Side-chain changes in a nanobody modelled against an Ammoniphilus oxidoreductase

Target, an oxidoreductase molybdopterin-binding domain-containing protein from an unclassified Ammoniphilus (possibly a single domain of it): MDWKLCITDPSQEKRIISLEDMERWKDASVPVEDVVPGKQAEAVYLKKIFEELNIPMKNFTQAKVEAEDGFSQQVDRENLETSFLVYKQKGELLTKGFPARLYVPSAPDCLNVKSVVLIELN

Starting nanobody (VHH): QVQLQESGGGLVQPGGSLRLSCAASGFISSIRNVRWYRQAPGEEREFVAFILLKYSFTNYADSVKGRFTISRDNGKNTLYLQMNSLKPEDTAVYFCVAGASGGGQSWGQGTQVTVSS

The target site comprised strands bearing Cys6, Thr8, Ile16, Val117 and Leu118, an acidic stretch (Glu66, Glu68, Asp69) leading into Gly70–Ser72, nearby Glu120, and the N-terminus. Numbering is sequential along each chain rather than by an antibody scheme. All structures and shifts in binding were computed, not measured. Each round changed the current lead, initially the starting nanobody.

Round 1. For asparagine 33 to tyrosine with glycine 99 to arginine, predicted binding deteriorated sharply. Asn33 in CDR1 had hydrogen-bonded to the backbone of target Glu68, while Gly99 in CDR3 lay at the edge of Asp69. The variant could not be placed reliably, perhaps because larger side chains crowded this acidic loop.

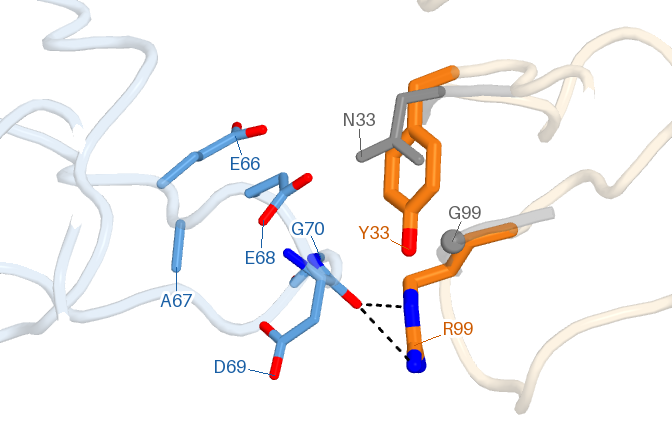
Asparagine 33 to tyrosine and glycine 99 to arginine near target Glu66–Gly70, with old side chains gray, new ones orange and target residues blue. These views use one predicted model apiece and draw its polar contacts as dashes; a bond that most other predictions lack is treated as absent in the text.

Round 2. Phenylalanine 57 to leucine, alanine 100 to leucine and serine 101 to asparagine yielded a much looser predicted binder. Phe57 in CDR2 had rested on target Lys4, Leu5, Cys6 and Ile16; the other two residues only grazed the Gly70 region. No dependable complex emerged, and no single change could be blamed.

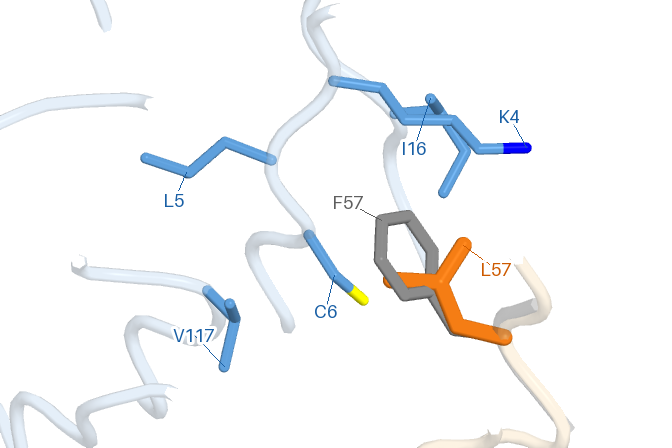
Phenylalanine 57 to leucine, overlaid on the earlier pose, near target Lys4, Cys6 and Ile16.

Round 3. With arginine 32 to lysine and alanine 100 to phenylalanine, the nanobody was likely a far poorer binder than the current lead. Arg32 in CDR1 had formed salt bridges with target Glu66 and Glu120. Retaining its charge did not secure a credible pose, although the bulky Phe100 may have been responsible.

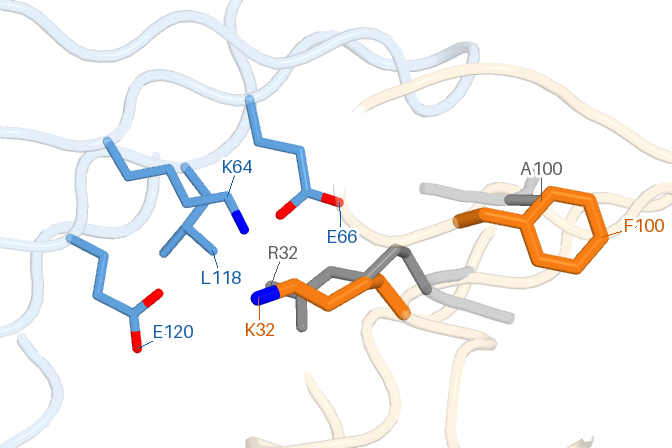
Arginine 32 to lysine and alanine 100 to phenylalanine, with target Lys64, Glu66 and Glu120.

Round 4. According to the structural model, phenylalanine 50 to asparagine with phenylalanine 57 to aspartate greatly decreased binding. Phe50 had covered target Val117, and Phe57 the patch around Cys6 and Ile16. Polar replacements presumably suited these nonpolar surfaces poorly, and the pose became uncertain.

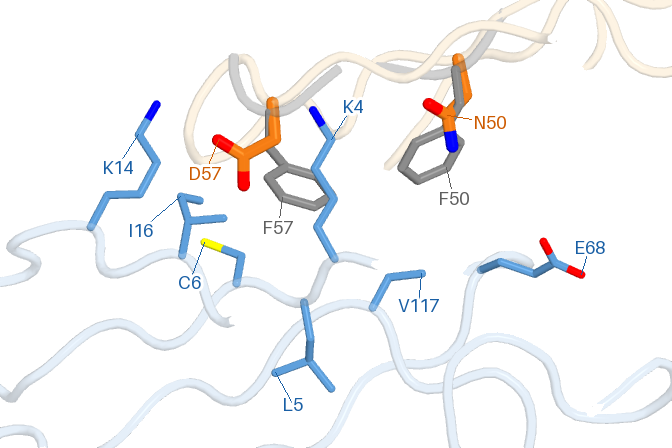
Phenylalanine 50 to asparagine and phenylalanine 57 to aspartate, overlaid on the earlier pose, near target Cys6, Ile16 and Val117.

Round 5. For phenylalanine 57 to glutamate alone, predicted binding fell steeply. No reliable pose was found. Despite the neighbouring target Lys4, a carboxylate was probably too costly to bury against Cys6 and Ile16.

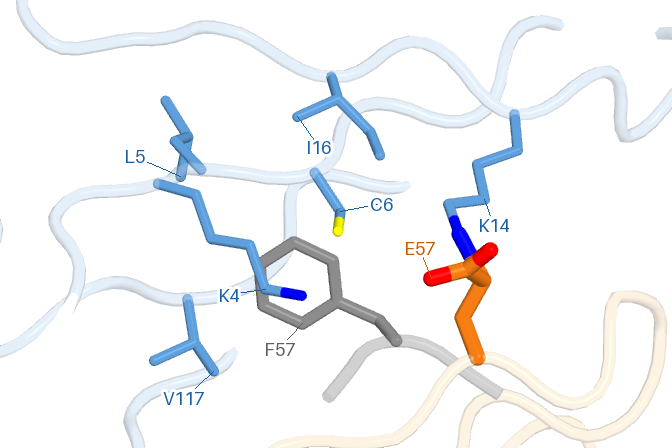
Phenylalanine 57 to glutamate beside target Lys4, Cys6 and Ile16.

Round 6. Arginine 35 to lysine, tyrosine 55 to alanine and threonine 58 to glutamate gave a much weaker modelled binder. Tyr55 had lain against target Thr8 and Leu118 and hydrogen-bonded to Glu120. Thr58 had bonded through its backbone to target Lys4, and Arg35 had only brushed Glu68 and Asp69. Losing the aromatic ring was a plausible, unisolated cause of the unresolved pose.

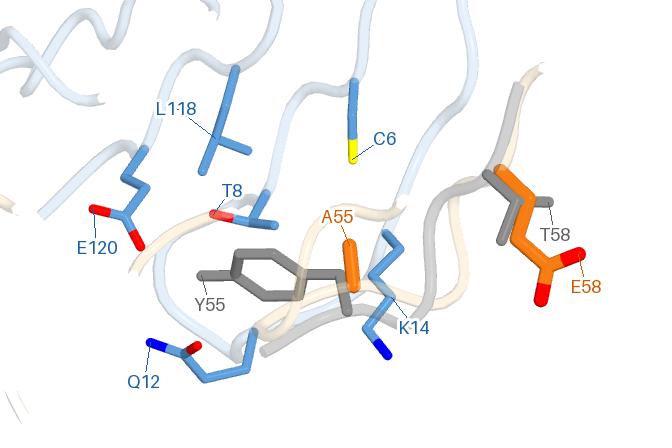
Tyrosine 55 to alanine and threonine 58 to glutamate, with target Thr8, Leu118 and Glu120.

Round 7. Arginine 32 to glycine likely made a poorer binder than the current lead. Glycine left no side chain to meet target Glu66 or Glu120, which may explain why the complex could not be modelled with confidence.

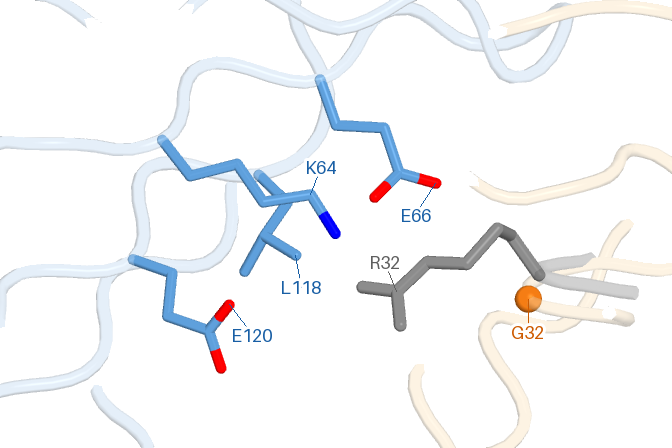
Arginine 32 to glycine near target Glu66 and Glu120.

Round 8. In the model, phenylalanine 57 to valine with alanine 100 to glutamine increased binding. Val57 kept a smaller nonpolar contact, on target Ile16, and binder Asn59 ceased to lean on Lys4. Binder Gln100 and Gly102 gained backbone-to-backbone hydrogen bonds with target Asp69 and Gly70, respectively. This pairing may have outweighed the lost packing, though the changes were not separated. Both were carried forward.

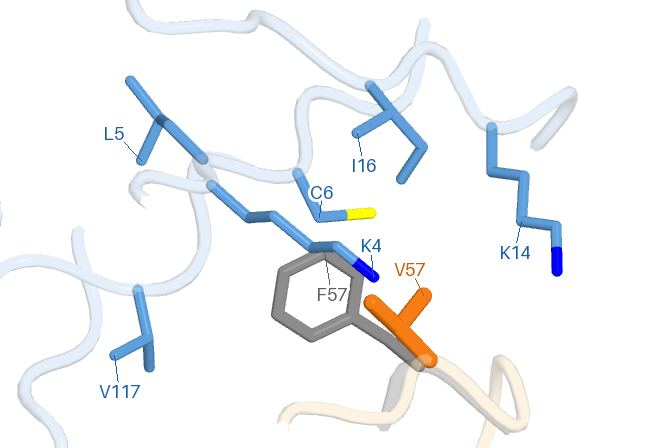
Phenylalanine 57 to valine near target Cys6 and Ile16.

Round 9. For arginine 35 to lysine, predicted binding improved. Where arginine had scarcely reached the acidic loop, Lys35 settled against target Glu68 and formed a salt bridge. The charge was unchanged, so better placement was the probable cause. This change, obscured by its companions in round 6, joined the current lead.

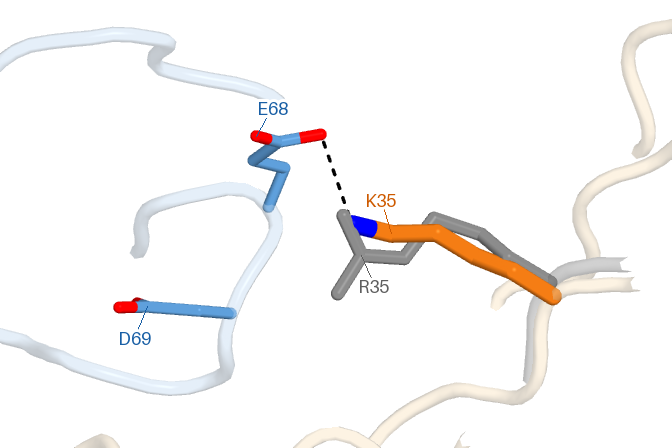
Arginine 35 to lysine beside target Glu68 and Asp69.

Round 10. Valine 57 to phenylalanine, glycine 102 to tyrosine and glutamine 105 to histidine yielded a looser predicted binder. Phe57 regained its broad footprint, and His105 added a hydrogen bond to target Glu68. Position 102 lost its backbone bond to target Gly70, as did binder Asp62 its bond to Met1. With other hydrogen bonds appearing elsewhere, the contacts did not clearly explain the decline.

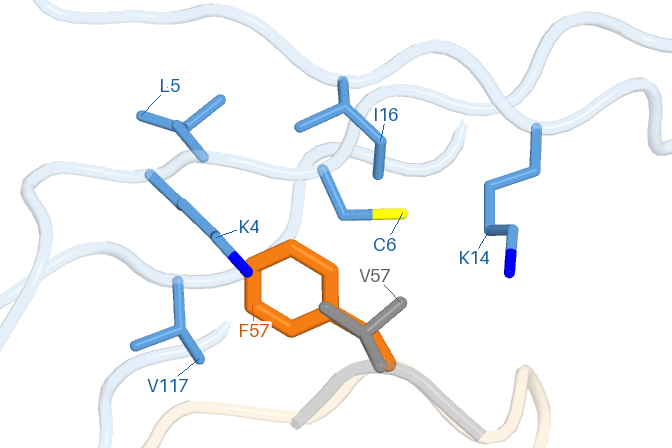
Valine 57 to phenylalanine near target Lys4, Leu5, Cys6 and Ile16.

Round 11. With serine 56 to glutamine and glycine 102 to leucine, binding was likely on par with the current lead. Position 56 remained marginal to target Lys14. Leu102 gave up the Gly70 bond and merely skimmed target Phe71, suggesting that this bond was dispensable. The current lead stood.

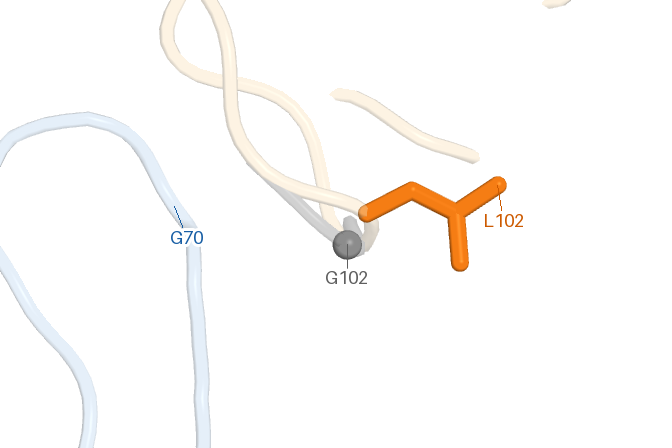
Glycine 102 to leucine beside target Gly70.

Round 12. According to the model, lysine 35 to arginine, valine 57 to phenylalanine and glutamine 100 to phenylalanine strongly decreased binding. No trustworthy pose remained. The changes removed the lysine that paired with target Glu68 and put a ring where Gln100 had bonded to the Asp69 backbone; either could have contributed.

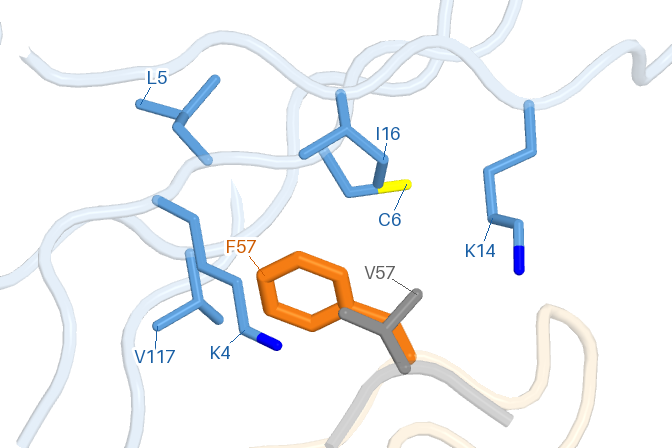
Valine 57 to phenylalanine, with target Lys4, Cys6 and Ile16.

Round 13. For arginine 32 to threonine, predicted binding deteriorated markedly. Thr32 still touched target Glu66, but a hydrogen bond replaced the salt bridge and the contact with Gly70 disappeared. Binder Tyr55 also stopped packing against Glu120. Threonine may have been too short to span Glu66 and Gly70.

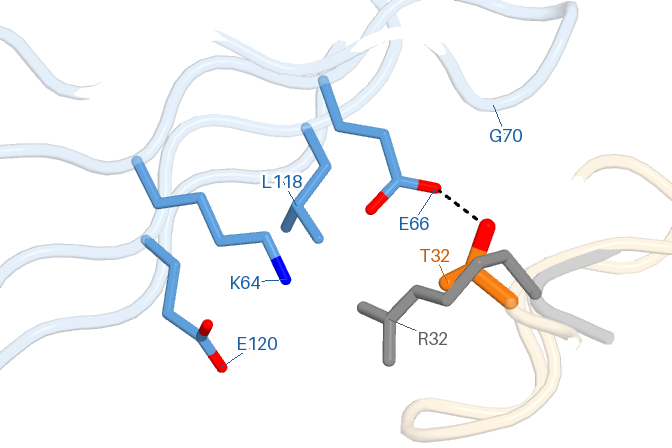
Arginine 32 to threonine near target Glu66, Gly70 and Glu120.

Round 14. Arginine 32 to asparagine, tyrosine 55 to tryptophan and glycine 102 to leucine yielded a tighter predicted binder. Asn32 stayed against target Glu66, hydrogen-bonded to the Gly70 backbone and removed a positive charge near Lys64. Trp55 extended its packing to target Gln12 and Lys14 while keeping the Glu120 hydrogen bond. Leu102 lost the Gly70 bond, but binder Gln100 and Ser101 gained backbone pairing with target Phe71 and Ser72. Credit could not be divided, and all three changes were carried forward.

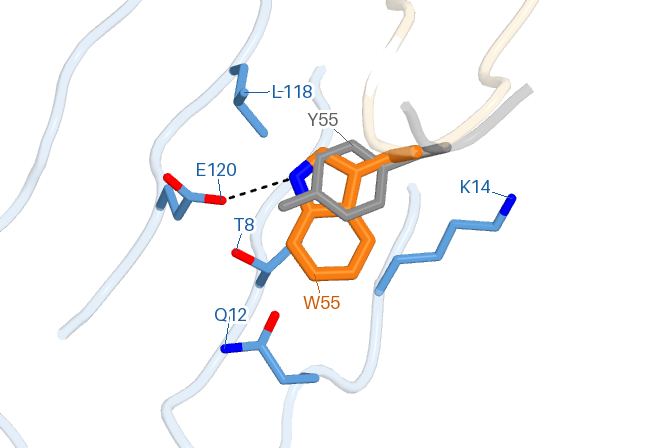
Tyrosine 55 to tryptophan among target Thr8, Gln12, Lys14, Leu118 and Glu120.

Round 15. Valine 57 to phenylalanine with glycine 99 to valine likely made a far poorer binder than the current lead. Val57 had sat on target Cys6 and Ile16, and Gly99 beside Asp69 and Gly70. The pose was indeterminate; a side chain at position 99 may have disturbed the adjacent backbone pairing.

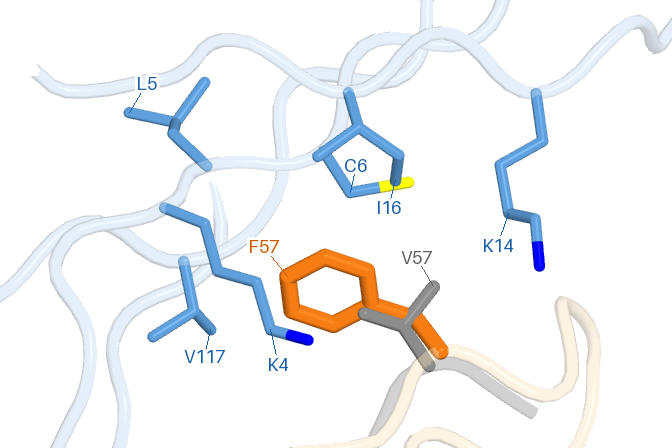
Valine 57 to phenylalanine by target Cys6 and Ile16.

Round 16. In the model, serine 101 to threonine greatly decreased binding. The backbone bond to target Ser72 persisted, binder Leu52 gained contact with Val117, and binder Asp62 lost its bond to Met1. These small shifts did not account for so large an effect.

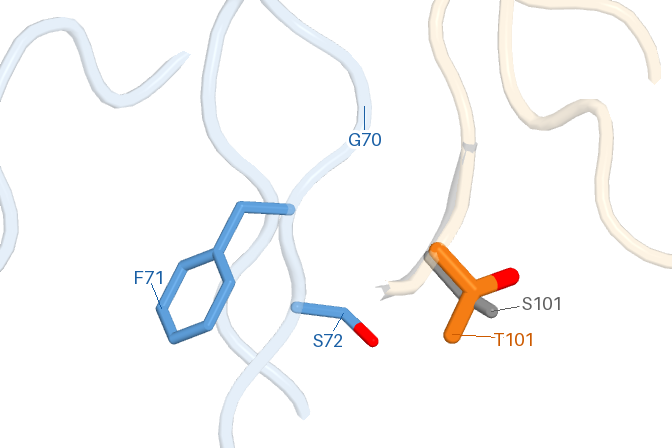
Serine 101 to threonine alongside target Gly70, Phe71 and Ser72.

Round 17. For leucine 102 to phenylalanine, predicted binding held steady. Both side chains were peripheral to target Phe71, so the ring apparently added little, and leucine was retained.

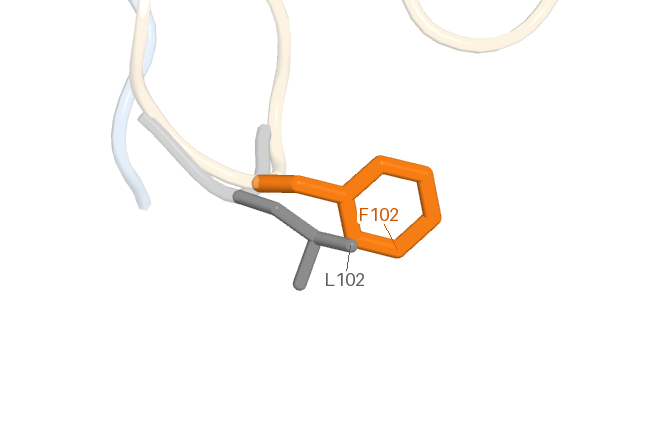
Leucine 102 to phenylalanine, with no target residue near enough to be drawn.

The best design was that of round 14, carrying Asn32, Lys35, Trp55, Val57, Gln100 and Leu102. It had a confidently modelled interface and was predicted to bind far better than the start.

Final sequence: QVQLQESGGGLVQPGGSLRLSCAASGFISSINNVKWYRQAPGEEREFVAFILLKWSVTNYADSVKGRFTISRDNGKNTLYLQMNSLKPEDTAVYFCVAGQSLGGQSWGQGTQVTVSS

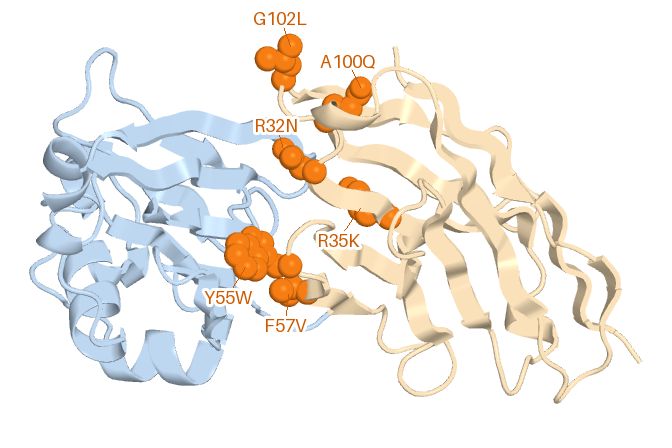
The final complex, with the target pale blue, the binder pale orange and side chains differing from the start as orange spheres.

The predictions favored a binder with nonpolar CDR2 contacts: a large aromatic at 55 over target Thr8 and Leu118, valine at 57 on Cys6 and Ile16, and the original Phe50 on Val117. At the acidic stretch they favored lysine at 35 against Glu68, the best-isolated gain, alongside Asn33 and an asparagine at 32 reaching Glu66 and Gly70. In CDR3 they favored Gln100 and Ser101 pairing with the target backbone from Asp69 to Ser72, while position 102 was tolerant. Binder Lys54 and Lys65 retained salt bridges to target Glu120 and Asp2.

Taken singly, glutamate at 57, glycine or threonine at 32, and threonine at 101 were disfavored. Side chains at 99, large hydrophobic residues at 100 and a return to phenylalanine at 57 also appeared best avoided, although these were seen only in combination with other changes.